The most distinctive feature of this site on ribosomal silencing factor RsfS from Profftella is a helical tyrosine whose backbone takes several hydrogen bonds from the binder, a nanobody. RsfS proteins are known for binding the large ribosomal subunit and keeping it from joining the small one. Everything below, structures and outcomes alike, was computed; nothing was measured. Residues are numbered sequentially along each chain.

Target sequence: MNINKRQIMVIKILKDIKAQDIKVYDTSNLTNLFDRITIASGSSKRQINALAVSIRKNIKNINNNIVNIEGKKSSEWLLLDLGDIIIHIMNPYIRNMYNLEEIWGEKEIKFN

Starting binder sequence: QVQLQESGGGLVQAGGSLRLSCAASGSISSFFLLGWYRQAPGKEREFVATITSSGRTGYADSVKGRFTISRDNAKNTVYLQMNSLKPEDTAVYYCAVLGPLTSEGPVRGFYWGQGTQVTVSS

Backbone model:
Amino acid sequence: MNINKRQIMVIKILKDIKAQDIKVYDTSNLTNLFDRITIASGSSKRQINALAVSIRKNIKNINNNIVNIEGKKSSEWLLLDLGDIIIHIMNPYIRNMYNLEEIWGEKEIKFN
Amino acid sequence: QVQLQESGGGLVQAGGSLRLSCAASGSISSFFLLGWYRQAPGKEREFVATITSSGRTGYADSVKGRFTISRDNAKNTVYLQMNSLKPEDTAVYYCAVLGPLTSEGPVRGFYWGQGTQVTVSS
């Protein structure tokens, strides 16, 4: 499945569970290990976990295996490694404090 | 705050080897991506090698098969083994850490080292 179709599937799940401020960035200037980072906000630990679990349930990684979820389950920040796409699901306060998007600001890919 | 210090650079003849080290003042296991980047005079900084928290590695095409990135979480150190060096590898090499895995870690998403010079003579 091509990366754009996979990206659309990720975005749909994020929207269905009401994640906010979904952004996608090209990572070619930092690594060739993966092609994109997707960052989205969840307002609670429960929502962040629901987003991560739903993605894991509905999407396989690039090798057609179960997606790994990194970070502590009590955390307000989880990472999913799909192989080609890395997904950060973060509390908005944590997202603003760490400012991960500063690194990729000009590399944003617009979807919808 | 995390501080990164590179070492192991120097002058080497083409075909030779060097091993770069990057010592971190904080836990490197708290970051998703660790990497080496380089900047030659008059050029933009470029990706060389990266390694994820799960151990997946990626390399720029120009260094594949010659360079190996590794990490030692117990020593808070990232390494770059550089073999079969070419004059085109001459640059300042920087280590970097990106993407803390927990909110209990550093307050920034990205840290650069100070750089170490690698010079490959023909």
């Amino acid at each position: 499945m091509n990366i754009n179709k996979r990206q659309i599937m990720v975005i749909k799940i994020l929207k269905d569970i009401k994640a906010q401020d979904i952004k996608v960035y090209d990572t070619s200037n930092l690594t060739n290990l993966f092609d994109r980072i997707t960052i989205a906000s969840g307002s609670s630990k429960r929502q962040i976990n629901a987003l991560a679990v739903s993605i894991r349930k509905n999407i396989k990684n690039i090798n057609n295996n179960i997606v790994n979820i990194e970070g502590k389950k009590s955390s307000e920040w989880l990472l999913l490694d799909l192989g080609d796409i890395i997904i950060h699901i973060m509390n908005p306060y944590i997202r603003n404090m760490y400012n991960l998007e500063e690194i990729w600001g000009e590399k944003e890919i617009k979807f919808n | 705050q995390v501080q990164l210090q590179e070492s192991g650079g120097g002058l080497v003849q083409a075909g030779g080897s060097l091993r770069l080290s990057c010592a971190a003042s904080g836990s490197i296991s708290s970051f998703f991506l660790l990497g080496w980047y380089r900047q030659a005079p008059g050029k933009e900084r470029e990706f060389v090698a990266t390694i994820t928290s799960s151990g997946r590695t990626g390399y720029a095409d120009s260094v594949k098969g010659r360079f190996t990135i590794s990490r030692d979480n117990a020593k808070n150190t990232v390494y770059l083994q550089m073999n079969s060096l070419k004059p085109e590898d001459t640059a300042v090499y920087y280590c970097a850490v990106l993407g803390p895995l927990t909110s209990e870690g550093p307050v920034r998403g990205f840290y650069w080292g100070q750089g170490t010079q690698v010079t490959v003579s023909s």

That tyrosine is target Tyr98. In the starting model, binder Thr102, Gly105 and Gly109, all in CDR3, made backbone hydrogen bonds to it. Nearby, binder Leu98 packed on target Ile103 and Trp104. Elsewhere, binder Phe32 (CDR1) lay against target Phe34, Leu79 and Ile86, and binder Arg56 (CDR2) paired with target Asp81. The starting design was the first incumbent.

## Mutant 1: positions 33 and 56

Assessed leucine 33 to tyrosine together with arginine 56 to tyrosine; the mutant was predicted to underperform the incumbent. Leu33 (CDR1) had packed on target Thr31 and Phe34. Arg56 had packed on target Leu33, hydrogen-bonded to its backbone and formed a salt bridge with Asp81. Neither tyrosine settled into a reliable position. Tyrosine carries no positive charge to offer Asp81, which may be part of the cost. The incumbent stayed.

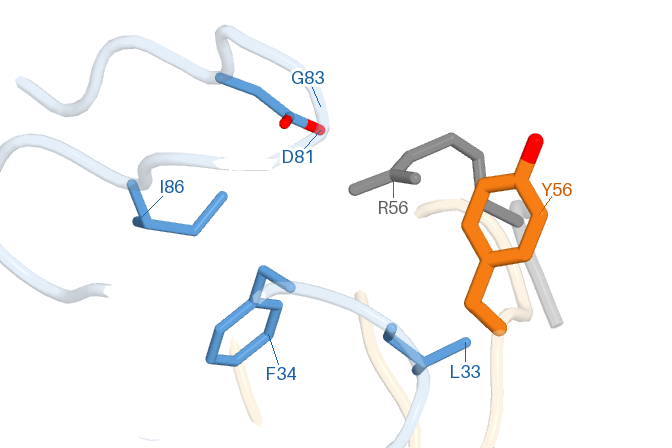
Close-up of arginine 56 to tyrosine, old side chain gray and new one orange, with target residues including Leu33, Phe34 and Asp81 in blue. Throughout, dashed lines are the polar contacts of just the one model drawn; only those that persist from model to model count as bonds in the text.

## Mutant 2: positions 32 and 100

With phenylalanine 32 to isoleucine and proline 100 to leucine, predicted binding came out far weaker than for the incumbent. Phe32 had covered target Phe34, Leu79 and Ile86; Pro100 (CDR3) had packed on target Trp77 and Tyr98. The model could not place either replacement with confidence. Isoleucine lacks the aromatic ring, a likely loss beside Phe34, but this pair alone could not divide the blame. Neither mutation was kept.

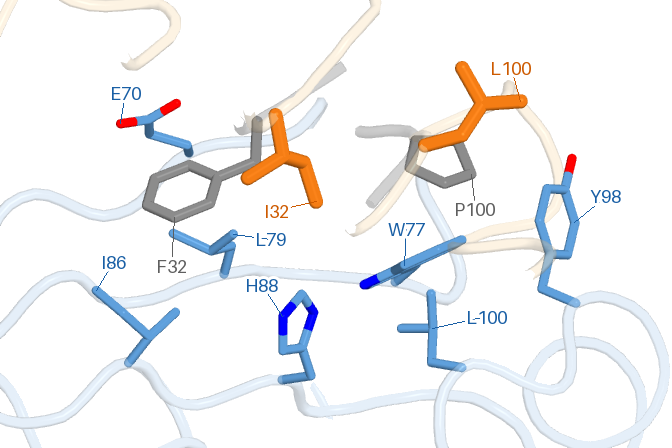
Close-up of phenylalanine 32 to isoleucine and proline 100 to leucine, laid onto the earlier design's pose, with target Trp77, Leu79, Ile86 and Tyr98.

## Mutant 3: position 32

With phenylalanine 32 to isoleucine alone, the binder was predicted to bind the target less tightly than the incumbent. The same three target contacts were at stake, and again isoleucine had no dependable placement. The drop was plain but smaller than for the previous pair, which suggests that leucine at position 100 had added harm of its own. Phenylalanine stayed.

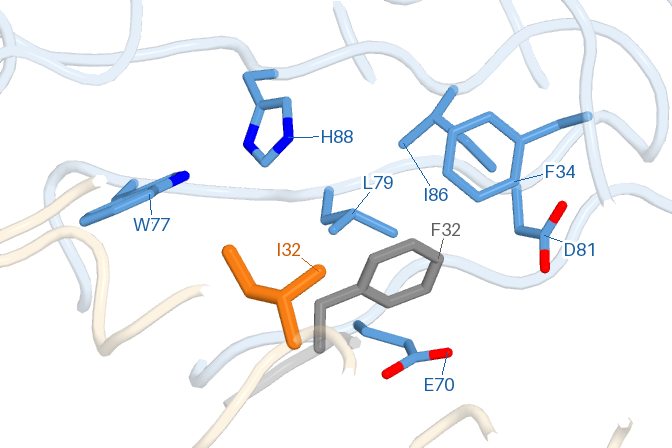
Close-up of phenylalanine 32 to isoleucine, laid onto the earlier design's pose, with target Phe34, Leu79 and Ile86.

## Mutant 4: position 56

Arginine 56 to isoleucine, compared with the incumbent, was predicted to reduce affinity for the target. This mutation stood alone, so the loss belonged to position 56. Isoleucine could still be greasy beside target Leu33, but its side chain can neither hydrogen-bond to that residue's backbone nor pair with the charge on Asp81. That probably explains the result, though the new side chain's position was uncertain. Arginine stayed.

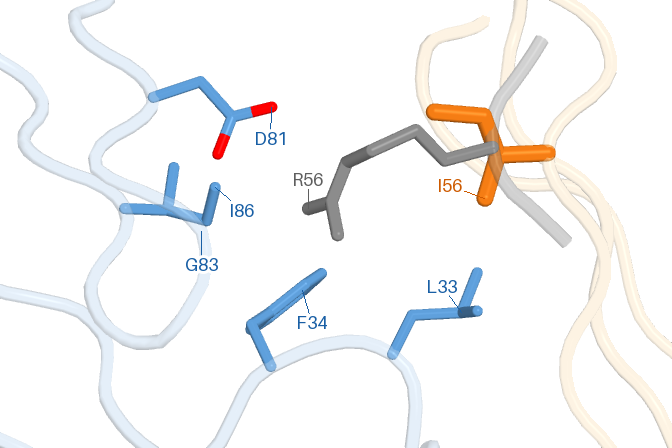
Close-up of arginine 56 to isoleucine, with target Leu33, Phe34 and Asp81.

## Mutant 5: positions 107 and 110

Assessed valine 107 to glutamate with phenylalanine 110 to leucine; the mutant was predicted to underperform the incumbent. Val107 (CDR3) had made only light contact with target Met97 and Tyr98, while Phe110 had packed on target Ile103. No trustworthy position emerged for either new side chain. A charged glutamate is an unlikely partner for greasy Met97, but the two effects were not separated. Both mutations were dropped.

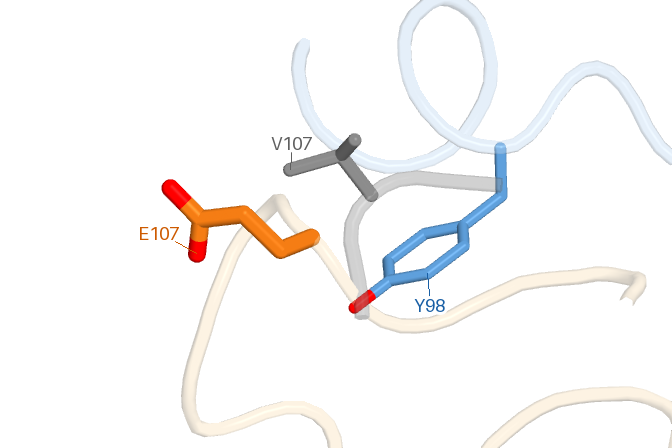
Close-up of valine 107 to glutamate, with target Tyr98.

## Mutant 6: positions 32 and 105

With phenylalanine 32 to leucine and glycine 105 to tyrosine, predicted binding came out far weaker than for the incumbent. Phe32 had its contacts with target Phe34, Leu79 and Ile86, and Gly105 its backbone hydrogen bond to target Tyr98. The replacements could not be located reliably. Tyrosine is much bulkier than glycine and may have crowded this close stretch, though leucine 32 could share the cost. The incumbent stood.

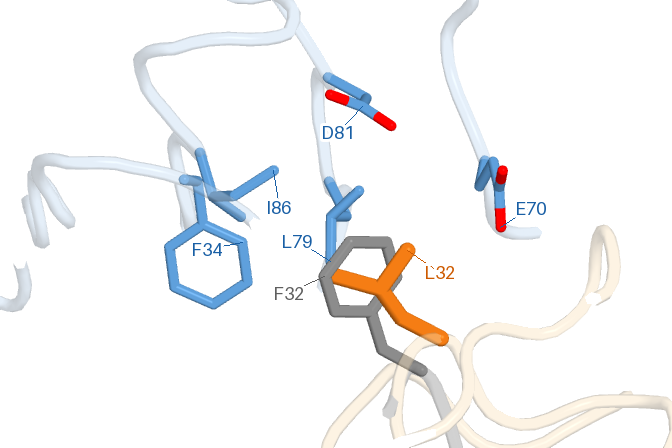
Close-up of phenylalanine 32 to leucine, with target Phe34, Leu79, Asp81 and Ile86.

## Mutant 7: position 32

With phenylalanine 32 to methionine, the binder was predicted to bind the target less tightly than the incumbent. Methionine is long and greasy, yet the model found no firm place for it against target Phe34, Leu79 and Ile86. Like isoleucine, it has no aromatic ring, which may be what this patch misses. Phenylalanine was retained.

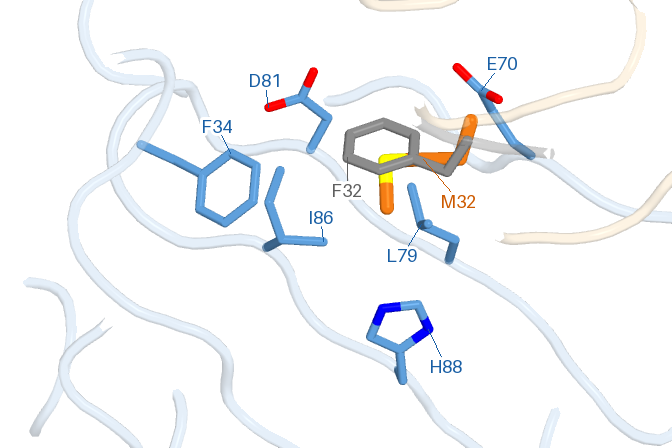
Close-up of phenylalanine 32 to methionine, with target Phe34, Leu79 and Ile86.

## Mutant 8: positions 52 and 103

Threonine 52 to isoleucine with serine 103 to alanine, compared with the incumbent, was predicted to enhance affinity for the target. Thr52 (CDR2) had only grazed target Leu33; Ile52 packed on it, a sensible match of greasy surfaces. Ser103 (CDR3) had lightly touched target Ile94 and Tyr98, and Ala103 held no steady contact. The visible gain was at position 52, but the mutations were never tested apart. Both were carried forward in the new incumbent.

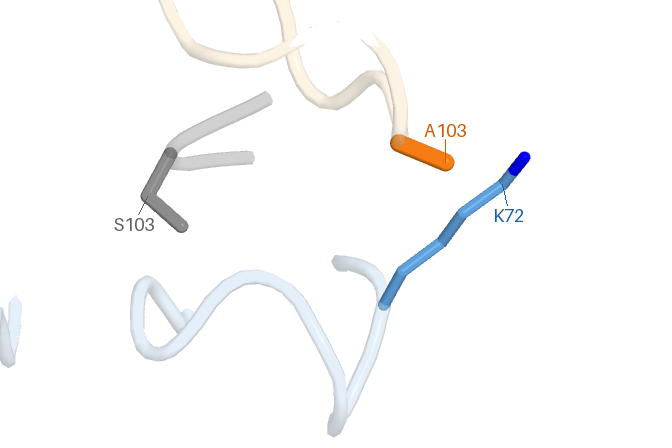
Close-up of serine 103 to alanine, the old binder laid onto the new pose, with target Lys72.

## Mutant 9: positions 33 and 98

Assessed leucine 33 to alanine with leucine 98 to threonine; the mutant was predicted to fall far short of the incumbent. Binder Leu33 had packed on target Thr31 and Phe34, and binder Leu98 on target Leu100 and Trp104. Neither replacement took up a clear position. Alanine is smaller and threonine more polar than leucine, so greasy contact was probably lost, in shares unknown. Both leucines stayed.

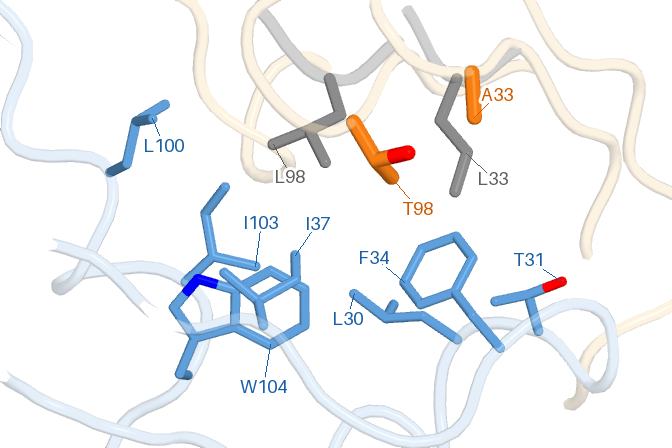
Close-up of leucine 98 to threonine and leucine 33 to alanine, laid onto the earlier design's pose, with target Phe34, Leu100, Ile103 and Trp104.

## Mutant 10: position 54

With serine 54 to phenylalanine, predicted binding came out far weaker than for the incumbent. Ser54 (CDR2) had made only slight contact with target Glu70 and Asp81. Both are acidic, and a large, greasy ring is a poor partner for them, which may account for the loss. The ring's own position was unclear. Serine stayed.

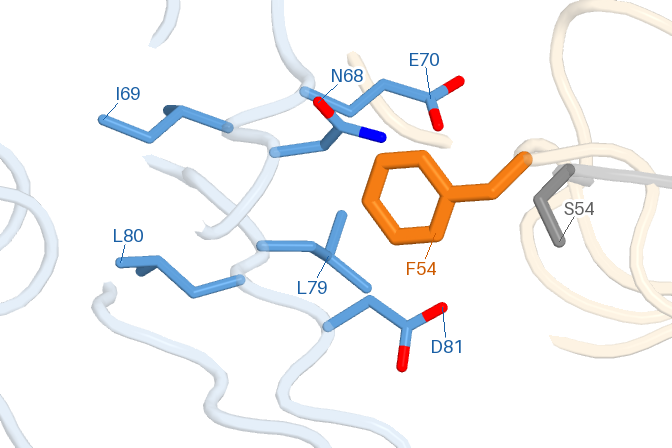
Close-up of serine 54 to phenylalanine, with target Glu70, Leu79 and Asp81.

## Mutant 11: positions 109 and 110

With glycine 109 to glutamate and phenylalanine 110 to tyrosine, the binder was predicted to bind the target less tightly than the incumbent. Here the new contacts could be read. Glu109 kept the backbone hydrogen bond to target Tyr98 and added packing on Tyr98, Asn99 and Leu100; Tyr110 still packed on Ile103. But Glu109 also sat near target Glu102, and repulsion between like charges may have outweighed the added contact. Neither mutation was kept.

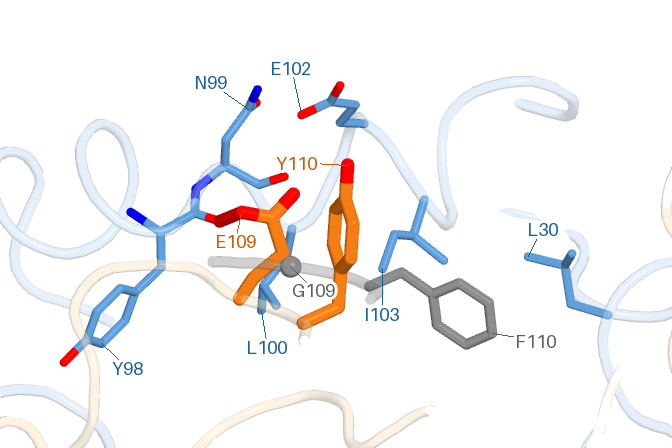
Close-up of glycine 109 to glutamate and phenylalanine 110 to tyrosine, with target Tyr98, Leu100, Glu102 and Ile103.

## Mutant 12: position 98

Leucine 98 to tyrosine, compared with the incumbent, was predicted to enhance affinity for the target. Leu98 had packed on target Leu100 and Trp104. Tyr98 of the binder reached those two plus Ile37 and Ile103, and hydrogen-bonded to Trp104. Binder Ala103 also gained a backbone hydrogen bond to target Tyr98. A larger, aromatic side chain with a polar end seems to suit this mostly greasy pocket. Tyrosine 98 joined the incumbent.

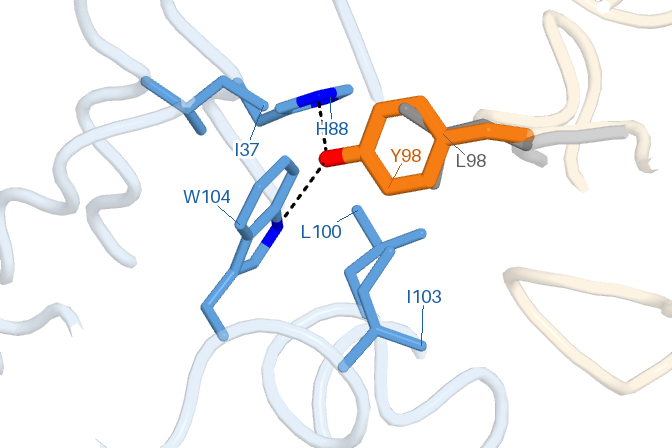
Close-up of leucine 98 to tyrosine, with target Ile37, Leu100, Ile103 and Trp104.

## Mutant 13: positions 99 and 106

Assessed glycine 99 to methionine with proline 106 to methionine; the mutant was predicted to outperform the incumbent. Gly99 had barely met target Leu100, whereas Met99 packed on target Phe34, Ile37, His88 and Trp104. Met106 kept proline's backbone hydrogen bond to target Tyr98 and added packing on it. Binder Tyr98 gave up its contacts with Ile37 and Leu100 and its hydrogen bond to Trp104. The new greasy contact probably outweighed those losses, but the two methionines were not separated. Both were carried forward.

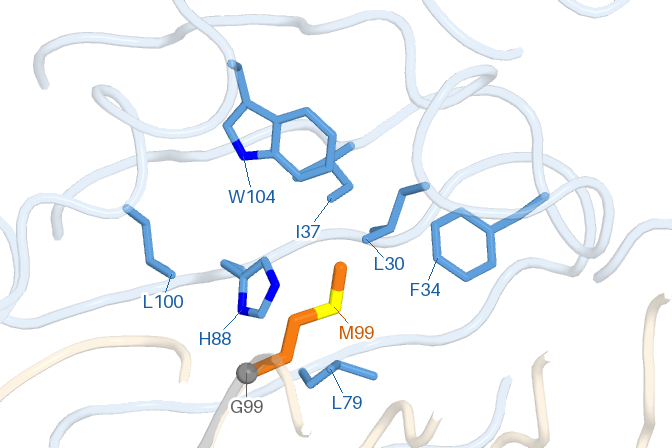
Close-up of glycine 99 to methionine, with target Phe34, Ile37, His88 and Trp104.

## Mutant 14: position 58

With glycine 58 to asparagine, predicted binding came out far weaker than for the incumbent. Gly58 (CDR2) had lain lightly against target Asn32 and Leu33. Asparagine adds a polar side chain where there had been none, and crowding is a plausible cause, but its placement was too uncertain to show it. Glycine stayed.

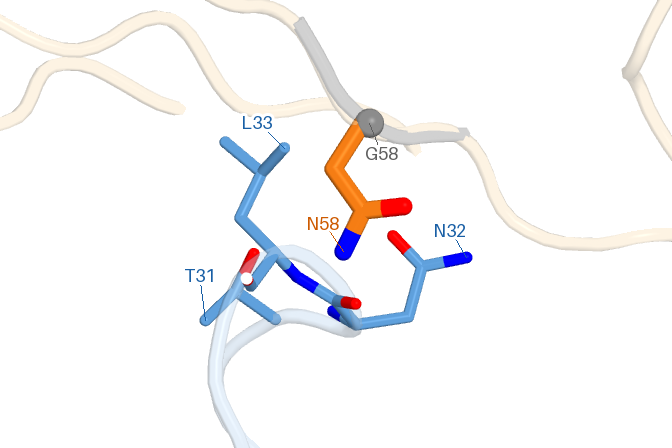
Close-up of glycine 58 to asparagine, laid onto the earlier design's pose, with target Thr31, Asn32 and Leu33.

## Mutant 15: position 98

With tyrosine 98 to valine, the binder was predicted to bind the target less tightly than the incumbent. Binder Tyr98 now packed on target Leu30 and Ile103; Val98 packed on Trp104 instead. Binder Pro100 gained contact with target Leu100, while binder Leu33 lost target Leu30. Valine's smaller, non-aromatic side chain probably covers less of this pocket. Tyrosine stayed.

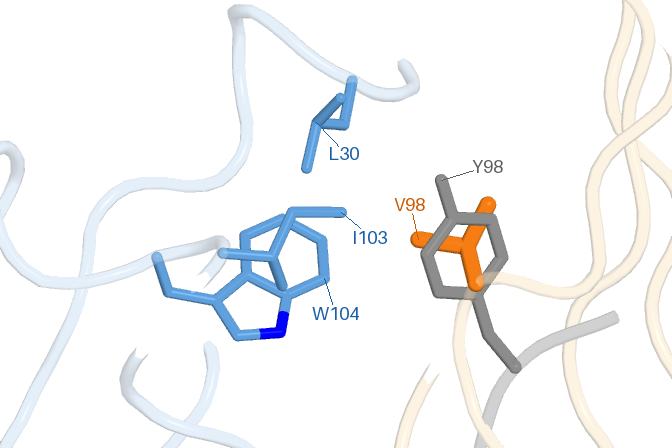
Close-up of tyrosine 98 to valine, with target Leu30, Ile103 and Trp104.

## Mutant 16: positions 98 and 100

Tyrosine 98 to leucine with proline 100 to isoleucine, compared with the incumbent, was predicted to reduce affinity for the target greatly. Leu98 only brushed target Leu30 and Ile103, and Ile100 only brushed Trp77, where the original residues had packed. Binder Met99 lost target Phe34, and binder Ala103 lost its backbone hydrogen bond to target Tyr98. Leucine's lack of an aromatic ring may have contributed, but the shares were not resolved. Both mutations were rejected.

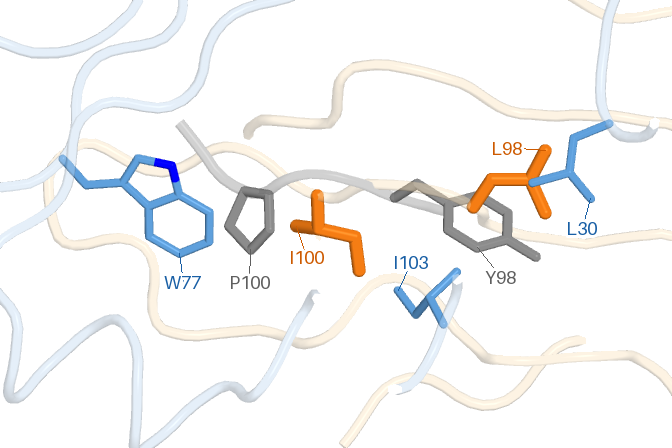
Close-up of tyrosine 98 to leucine and proline 100 to isoleucine, with target Leu30, Trp77 and Ile103.

## Mutant 17: position 52

Assessed isoleucine 52 to proline; the mutant was predicted to fall far short of the incumbent. Ile52 had packed on target Leu33, and proline found no definite place there. Its smaller side chain may offer Leu33 less greasy surface, though the contacts alone do not explain so large a drop. Isoleucine stayed.

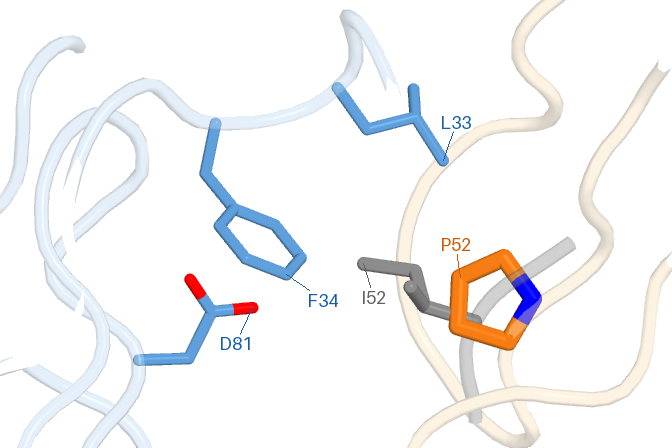
Close-up of isoleucine 52 to proline, laid onto the earlier design's pose, with target Leu33, Phe34 and Asp81.

## Mutant 18: positions 58 and 109

With glycine 58 to asparagine and glycine 109 to lysine, predicted binding came out far weaker than for the incumbent. Gly58 had touched target Asn32 and Leu33 lightly, and Gly109 target Tyr98 and Leu100. Neither new side chain could be placed. Asparagine 58 had already brought a large loss alone, so lysine 109 could not be judged. Both glycines stayed.

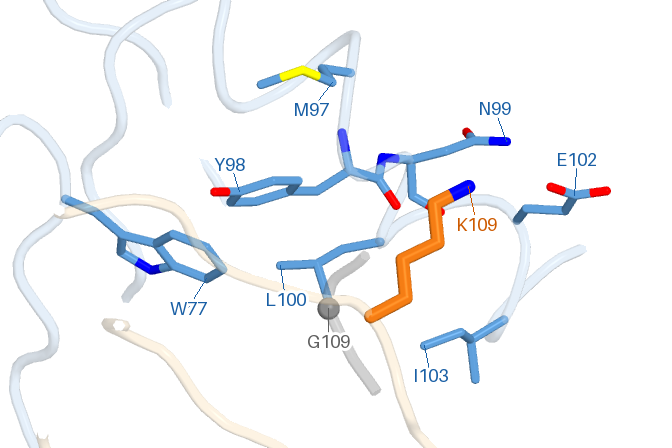
Close-up of glycine 109 to lysine, laid onto the earlier design's pose, with target Tyr98, Leu100 and Glu102.

## Mutant 19: positions 32 and 98

With phenylalanine 32 to tryptophan and tyrosine 98 to proline, the binder was predicted to bind the target far less tightly than the incumbent. Trp32 kept target Phe34, Leu79, Asp81 and Ile86 but lost Glu70. Pro98 exchanged packing on Leu30 and Ile103 for a backbone hydrogen bond to Trp104. Binder Leu33, Ile52 and Ser53 also lost their contacts with target Leu30, Leu33 and Glu70. Proline's small, non-aromatic side chain is a likely contributor, but tryptophan's share is unknown. The incumbent stood.

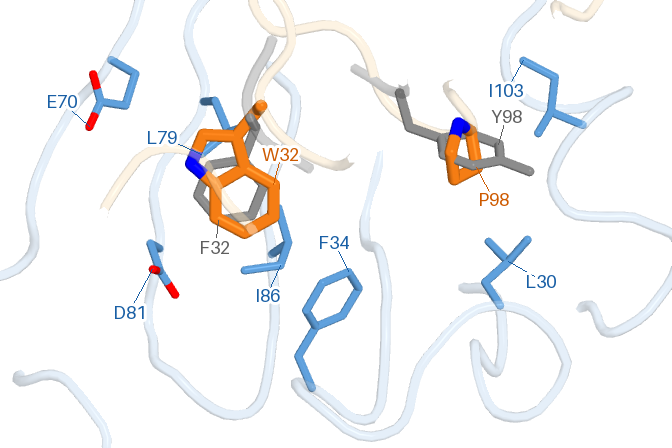
Close-up of phenylalanine 32 to tryptophan and tyrosine 98 to proline, with target Leu30, Phe34, Leu79 and Ile103.

## The final design

The overall best was mutant 13, predicted to bind far more tightly than the starting design. It carried isoleucine 52, tyrosine 98, methionine 99, alanine 103 and methionine 106. Its modelled interface deserves moderate confidence.

Final binder sequence: QVQLQESGGGLVQAGGSLRLSCAASGSISSFFLLGWYRQAPGKEREFVATIISSGRTGYADSVKGRFTISRDNAKNTVYLQMNSLKPEDTAVYYCAVYMPLTAEGMVRGFYWGQGTQVTVSS

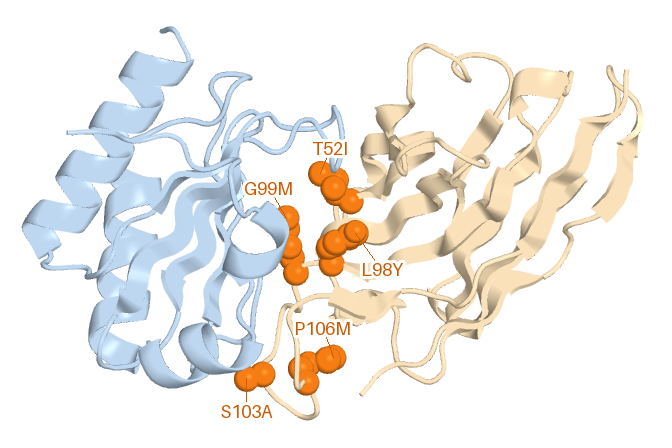
The whole final complex, target pale blue and binder pale orange, with the side chains that differ from the start as orange spheres.

## What this target wants from a binder

The predictions favored an aromatic side chain at binder position 98, among target Leu30, Ile103 and Trp104. Tyrosine beat leucine and valine in single comparisons. Beside it, methionines at 99 and 106 were favored as a pair, adding greasy contact with target Phe34, Ile37, Trp104 and Tyr98.

At position 32, phenylalanine was favored against target Phe34, Leu79 and Ile86: isoleucine and methionine each lost alone, while leucine and tryptophan were tested only in company. Position 56 favored arginine, which hydrogen-bonds to the backbone of target Leu33; its salt bridge with Asp81, present at the start, was absent from the final model. Position 52 favored isoleucine over proline against Leu33, but its gain over threonine came together with alanine 103.

The predictions disfavored a bulky greasy ring at position 54, near target Glu70 and Asp81, and asparagine in place of glycine 58. They also give reason for caution over a negative charge at 109, near target Glu102, and over replacing proline 100, though neither was tested alone.